Researcher: The target is an AraC family transcriptional regulator from Cyanophyceae: MTDQPSLFLKKEWQDITVEYGLLESVGDFEFAMPKHAISVAFIPHDRVTWSVDGRKQTTALPAGSAFLYSDREFVWHHREKASEYVTLYLDPDYLKQTAVENNLPSETRLTHRVIFPDPTITQVTH

The starting nanobody, numbered sequentially, is: EVQLVESGGGLVQAGGSLRLSCVASGITVSRAVLAWYRQPPGNERDWVATIVLQLTLYADSVKGRFTVSRDNAKNTLYLQMNSLEPEDTATYYCWDILGDIWGQGTLVTVSS

The predicted pose of the binder on its target:
């Protein structure tokens, strides 16, 4: 089932595209990102479940947490509430420069994961 | 190596204003995804604002009172806080979302 946002803003710059919107539907969603992407979620969720390659994980998602996505990686998400978000779709050149700035190989790829503002929450996930 | 250093915190009376700075090195603030968070005493970190390129987003509790801006020449992110209230008392942090790097924070205390 495709997730259809109400878009508040979509802007394209040379190296990235920014999308700001609201996903009002709840339940199960499956997708593959066409580019590496970072999504920041602004509504806190007591519970979000996701799966990449069939391995499920469940955690609380505080406001401001980020999801990282690899290009072409198939992802399943379950949410119980609407999601207000910003997503940055990253061109390969932007990702290469960011990797070099962080002393990583220029061909570093993102993997699907959640980044929390509080490291304690990361330690609770299974 | 990426570093973020916040400054500008202090004691201020309710109704007052303060401007916080987040000086970055190792990244270019004009192209980064940056956020301000705050942690009130005894509470969890709360999202305040996010800036990405020309887009700024604010938590409902601060809309109309707080403004994020950049100074690209100084590679610095600012948080202008106006009409401060005691509930704005917190340690304020900037966060580089892509690199998952936090500053060490700067304390803001708003007295009645």
């Amino acid at each position: 089932m495709t997730d259809q946002p109400s878009l508040f803003l979509k802007k394209e710059w040379q190296d990235i595209t920014v999308e700001y919107g609201l996903l009002e539907s709840v339940g199960d969603f499956e997708f593959a990102m066409p580019k590496h992407a970072i999504s920041v979620a602004f509504i806190p969720h007591d519970r979000v479940t996701w799966s990449v390659d069939g391995r499920k994980q469940t955690t609380a998602l505080p406001a401001g947490s980020a999801f990282l996505y690899s290009d072409r990686e198939f992802v399943w998400h379950h949410r119980e509430k609407a999601s207000e978000y910003v997503t940055l779709y990253l061109d390969p050149d932007y990702l290469k420069q960011t990797a070099v700035e962080n002393n990583l190989p220029s061909e570093t790829r993102l993997t699907h994961r959640v980044i929390f503002p509080d490291p304690t929450i990361t330690q609770v996930t299974h | 190596e990426v570093q973020l250093v916040e400054s500008g915190g202090g004691l201020v009376q309710a109704g007052g204003s303060l401007r916080l700075s987040c000086v970055a090195s190792g990244i270019t603030v004009s192209r980064a995804v940056l956020a301000w968070y705050r942690q009130p005493p005894g509470n969890e970190r709360d999202w305040v604002a996010t800036i990405v390129l020309q887009l700024t987003l604010y938590a409902d509790s601060v809309k109309g009172r707080f403004t994020v801006s950049r100074d690209n020449a100084k590679n610095t992110l600012y948080l202008q806080m106006n009409s401060l209230e005691p509930e704005d008392t917190a340690t304020y942090y900037c966060w580089d979302i892509l690199g998952d790097i936090w500053g060490q924070g700067t304390l803001v205390t708003v007295s009645s």

Modeller: Every structure and binding outcome here comes from computation, not from measurement.

Researcher: What do V33F, Q54Y and W95N do together? The original residues touch target L88, W13 and I115, respectively.

Modeller: They are predicted to impair binding. No reliable pose emerges, and no single change can be blamed.

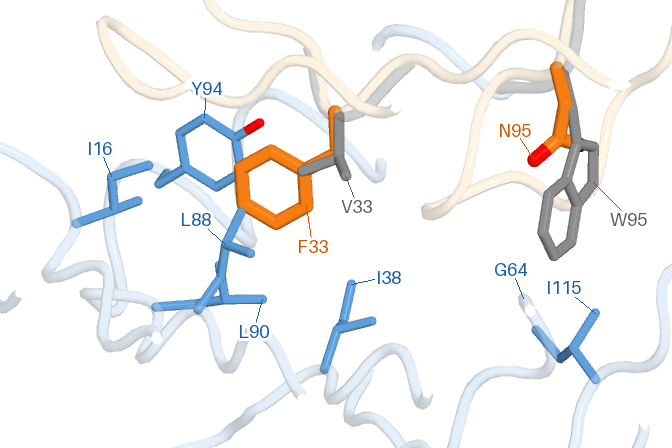
V33F and W95N overlaid on the earlier pose near target L88 and I115, with old side chains gray, new ones orange and target residues blue. Throughout, dashed lines are the polar contacts of just the one model drawn; the text counts only contacts that most of the models share.

Researcher: And L57I in CDR2, where leucine rests against target Y20, F42 and V86?

Modeller: The modelled interface improves greatly, so I57 is kept. Isoleucine retains target Y20 and F42, while binder L98 loses target Y94. These contacts don't explain the gain.

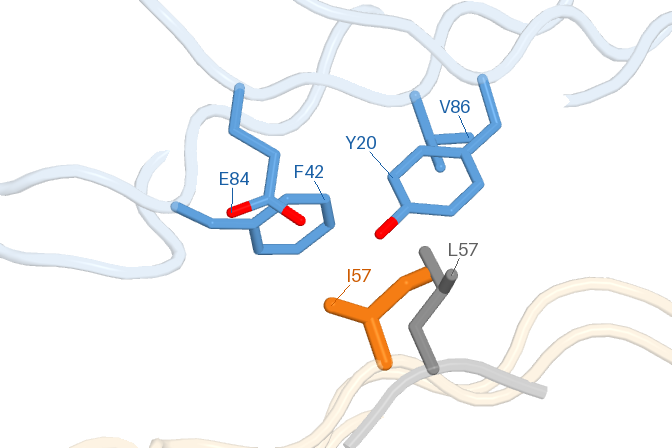
L57I beside target Y20, F42 and V86.

Researcher: What about adding G26Q, L98F and G99W? Binder L98 touches target I38 and T98, while glycines 26 and 99 only graze target E101 and N102, respectively.

Modeller: This design is predicted to bind better, and all three carry forward. In CDR3, F98 adds target L110, and W99 lies against target T98, N102 and L104. Binder Q26 stays peripheral. The rings probably bury more nonpolar surface, though no change is isolated.

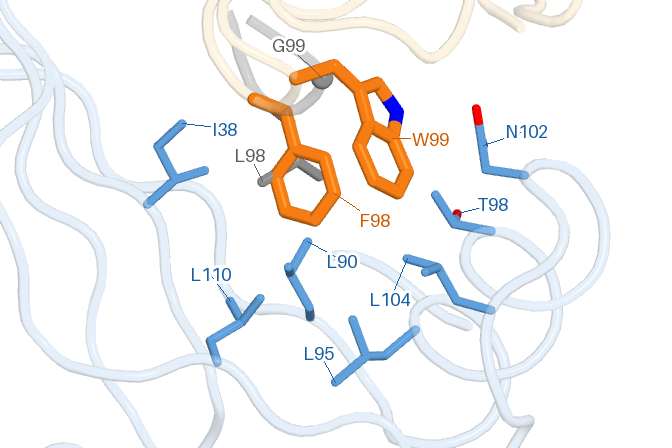
L98F and G99W among target I38, T98, N102, L104 and L110.

Researcher: Binder F98 now meets target I38, T98 and L110. How does F98Y fare?

Modeller: It is predicted to bind more weakly. Tyrosine keeps those neighbours and adds target Y94 and L95, but burying its hydroxyl may cost more than the added contact repays.

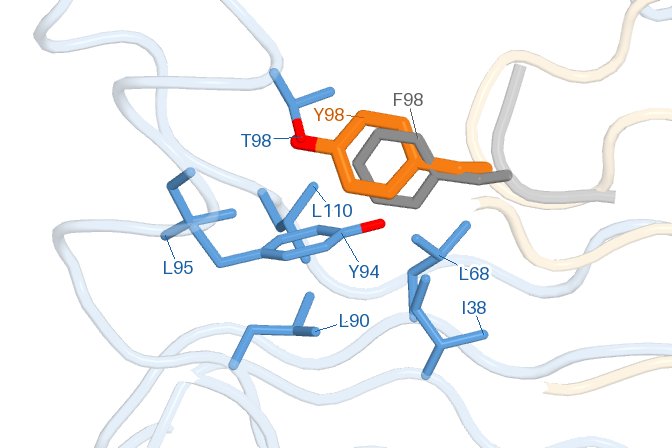
F98Y among target I38, Y94, L95, T98 and L110.

Researcher: And I57Y? In the best design so far, isoleucine touches target V86 as well as Y20 and F42.

Modeller: The modelled interface deteriorates. Tyrosine has the same partners, but binder L55 loses target Y20, suggesting that the ring crowds its neighbour.

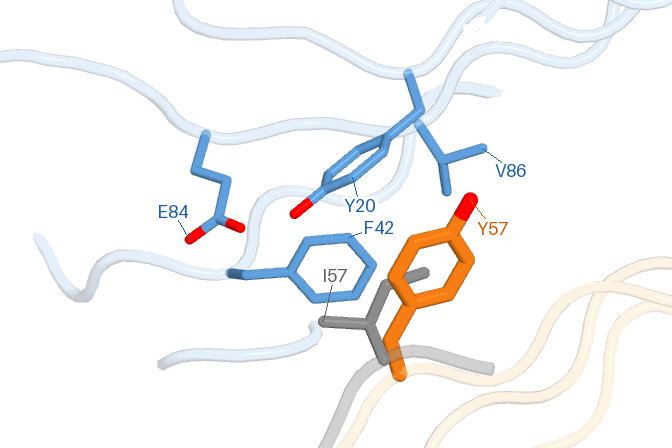
I57Y beside target Y20, F42 and V86.

Researcher: Suppose L53A joins the reversions I57L and W99G? Binder L53 covers target W13, I16 and V18, I57 sits by target Y20 and F42, and W99 by target T98, N102 and L104.

Modeller: That design is predicted to bind far worse and has no dependable pose. It undoes the favorable L57I and removes nonpolar bulk, but each change's share is unknown.

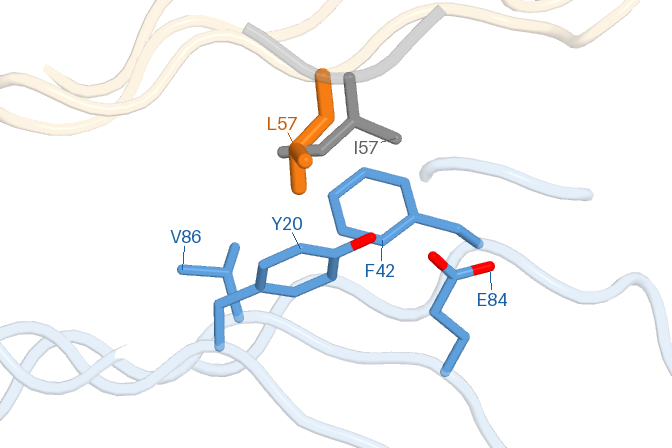
I57L beside target Y20, F42 and V86.

Researcher: What about V33F alone? This CDR1 valine now just brushes target I38, V40 and L88.

Modeller: It is predicted to impair binding. The ring reaches target I16, I38, L88 and L90, but binder V52 loses target V86. Its bulk may wedge CDR2 away from the target's strands.

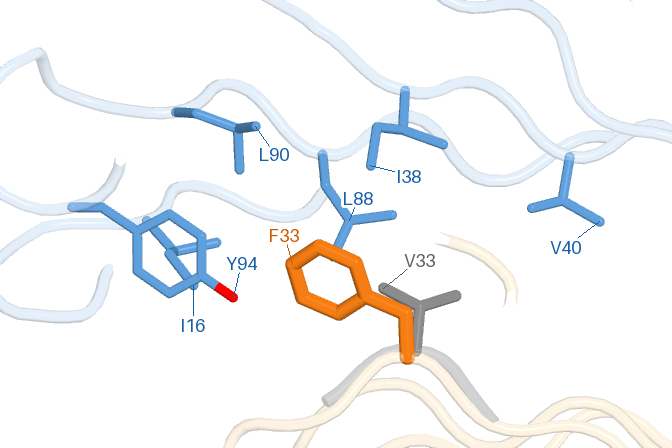
V33F among target I16, I38, L88 and L90.

Researcher: And T50S, where the CDR2 threonine leans on target F42?

Modeller: Binding is predicted to be weaker. Serine still touches F42, but binder V52 loses target V18. Threonine's methyl probably helps keep this region snug.

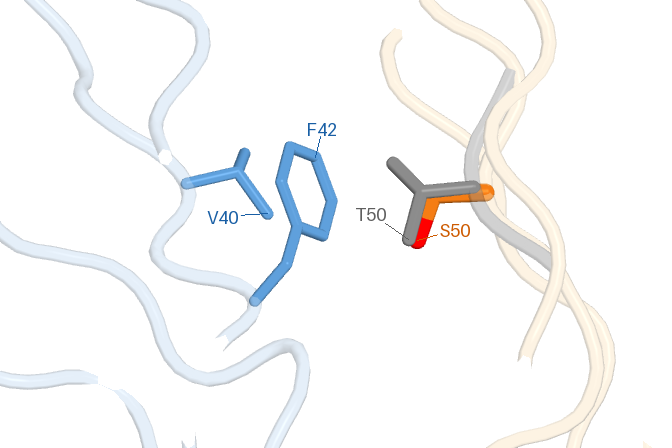
T50S near target V40 and F42.

Researcher: Binder V52 sits against target V18 and V86. What does V52T do?

Modeller: The modelled interface deteriorates sharply, leaving no trustworthy pose. Threonine is about valine's size, so the likely problem is a hydroxyl shedding water to face nonpolar side chains.

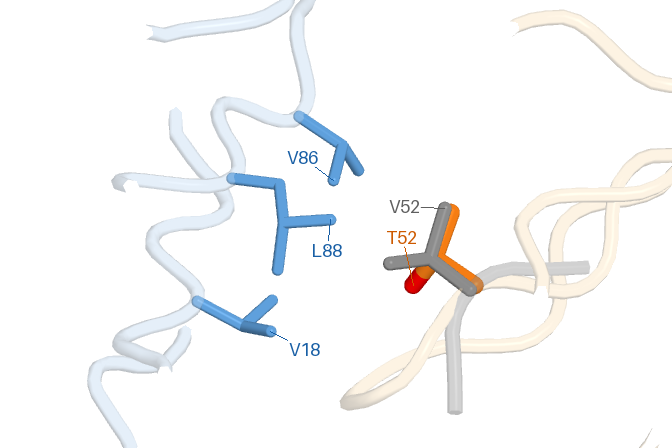
V52T overlaid on the earlier pose near target V18, V86 and L88.

Researcher: How about L53P, replacing the leucine on target W13, I16 and V18?

Modeller: It is predicted to bind more tightly and becomes the best design so far. Proline touches target W13, I16 and L88. Binder R31 gains contact with target W13 and hydrogen bonds to Q14 and Q97, although binder W47 and V52 lose target G64 and V18. Proline's compact ring may let neighbouring CDR1 settle closer.

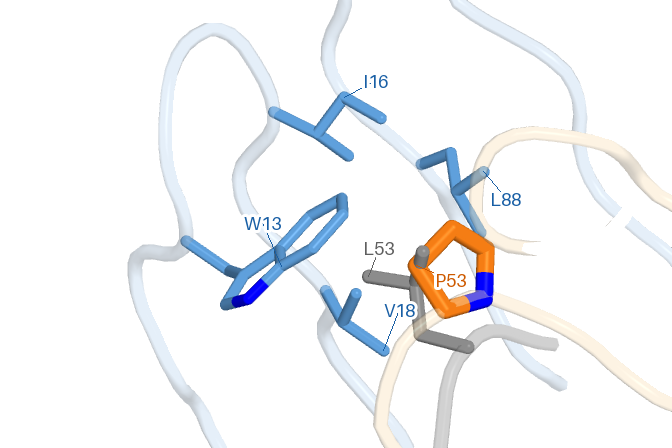
L53P among target W13, I16, V18 and L88.

Researcher: And R31Y? Besides those hydrogen bonds, arginine touches target W13 and Y94, has a backbone hydrogen bond to Y94, and forms a salt bridge with target D15.

Modeller: This design is predicted to bind worse. Tyrosine preserves the links to target W13, Q14 and Y94 but not D15 or Q97, and binder V33 loses target I38. Arginine's charge and reach probably matter.

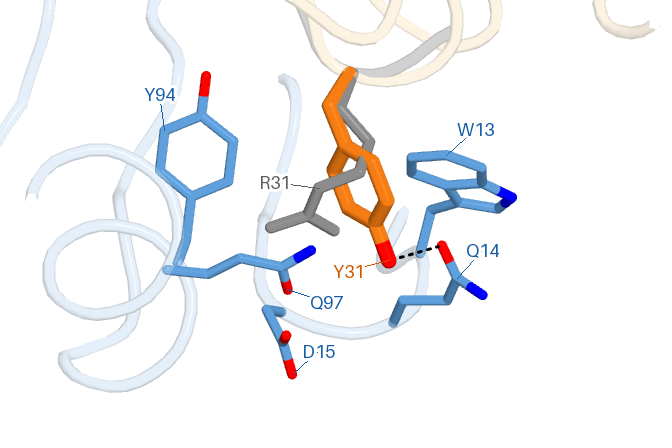
R31Y among target W13, Q14, D15, Y94 and Q97.

Researcher: In CDR3, D100 lies against target I115. What happens with D100L?

Modeller: The modelled interface deteriorates. Leucine still touches I115. Binder W47 and L55 gain target G64 and L9, while binder V33 loses target I38. The contacts offer no clear explanation.

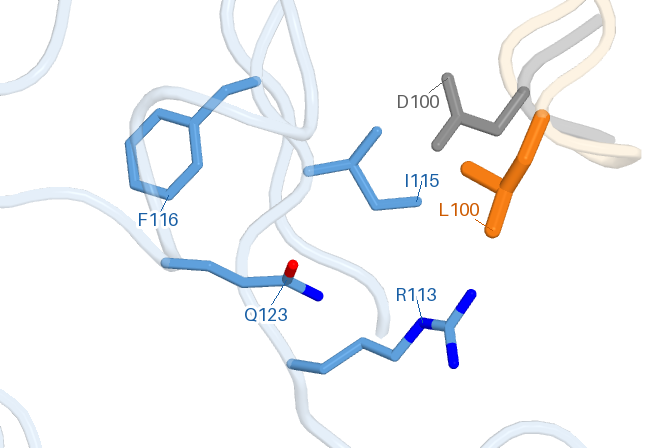
D100L near target R113 and I115.

Researcher: With P53 in place, what does F98Y do at the site formed by target I38, T98 and L110?

Modeller: Again it is predicted to impair binding. Tyrosine trades target I38 for L95, binder V33 gains target L88, and binder P53 loses target I16. A poorly accommodated hydroxyl would fit both results.

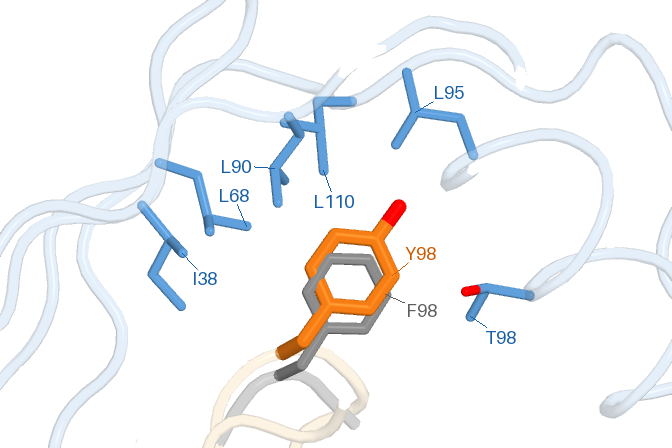
F98Y among target I38, L95, T98 and L110.

Researcher: And S30E in CDR1, where serine hardly reaches target W13?

Modeller: Predicted binding is about the same, so serine stays. Glutamate does rest on W13, but this apparently peripheral contact adds little.

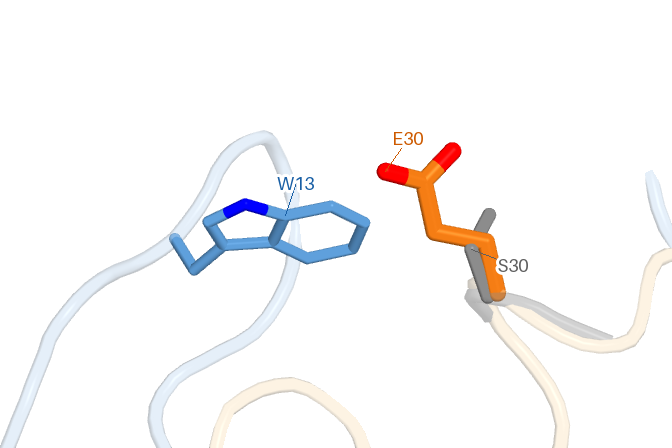
S30E beside target W13.

Researcher: What if F98M replaces the ring facing target I38, T98 and L110?

Modeller: The modelled interface holds roughly steady, and F98 stays. Methionine touches target I38 and L90, with some contacts gained and others lost elsewhere. A flexible nonpolar chain seems able to replace the ring.

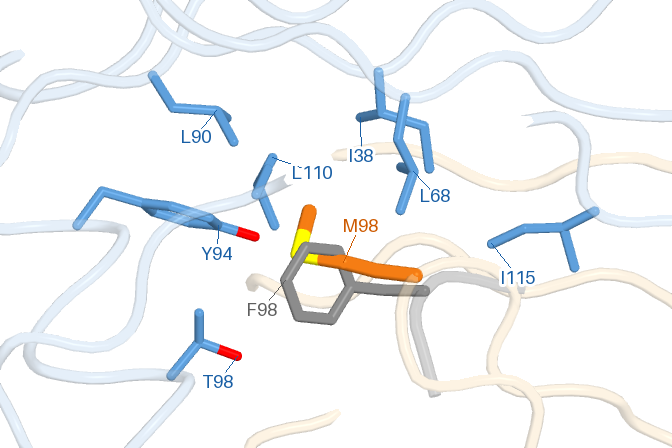
F98M among target I38, L90, T98 and L110.

Researcher: And I97F, where the CDR3 isoleucine meets target V40?

Modeller: It is predicted to bind far more weakly. There is no reliable pose to inspect, but the ring may be too large for the space.

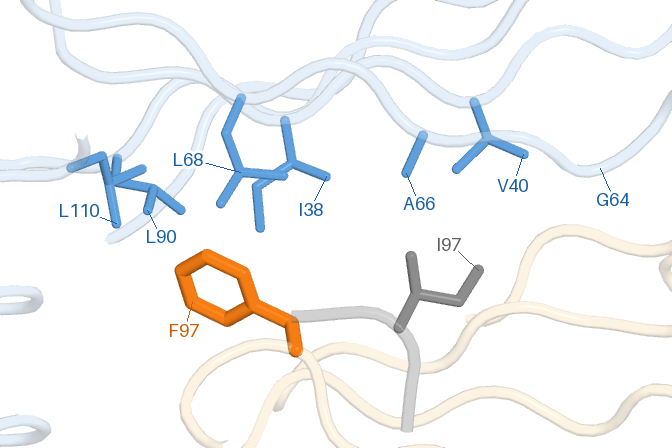
I97F near target I38, V40, A66 and L68.

Researcher: Binder P53 touches target W13, I16 and L88. How does P53V compare?

Modeller: Predicted binding is essentially unchanged, so proline stays. Valine swaps target L88 for V18. Binder R31 loses target W13, Q14 and Q97, perhaps offset by binder V52, L55 and I97 gaining target V18, V86 and I38, respectively.

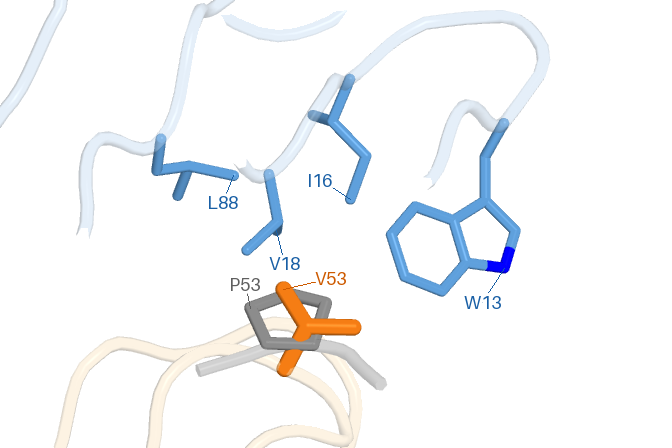
P53V among target W13, I16, V18 and L88.

Researcher: Which design is best overall?

Modeller: The one carrying G26Q, L53P, L57I, L98F and G99W, predicted to bind far better than the start: EVQLVESGGGLVQAGGSLRLSCVASQITVSRAVLAWYRQPPGNERDWVATIVPQLTIYADSVKGRFTVSRDNAKNTLYLQMNSLEPEDTATYYCWDIFWDIWGQGTLVTVSS

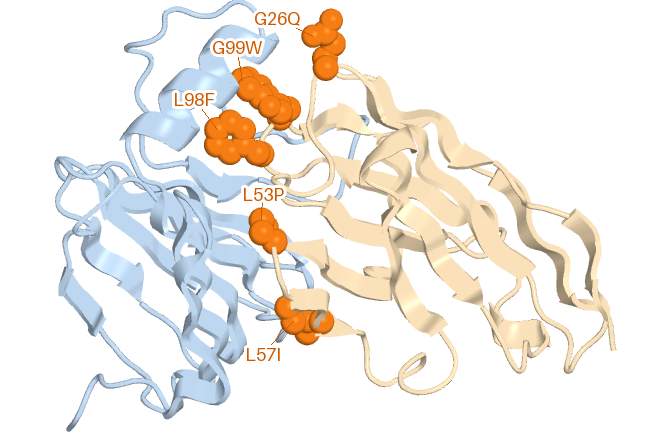
The final complex, with the target pale blue, the binder pale orange and side chains that differ from the start as orange spheres.

Researcher: What does this target want from a binder?

Modeller: The predictions favor closely fitted, mostly nonpolar side chains. Against the target's strands and F42, CDR2 does best with isoleucine at 57, valine at 52, threonine at 50 and a compact proline or valine at 53. In CDR3, phenylalanine or methionine suits 98, beside target I38. Tryptophan at 99 covers the end of a target helix, though its contribution is never isolated.

Binder R31 supplies a polar anchor at target Q14, D15 and Q97. Binder Y37, W47, W95 and W102 line the surface around target A63 and I115 to P119, but none is changed alone.

The predictions disfavor aromatic bulk at binder positions 33, 57 and 97, hydroxyls at 52 and 98, serine at 50, tyrosine at 31 and leucine at 100. Matching each site's shape and polarity appears to matter more than touching additional residues.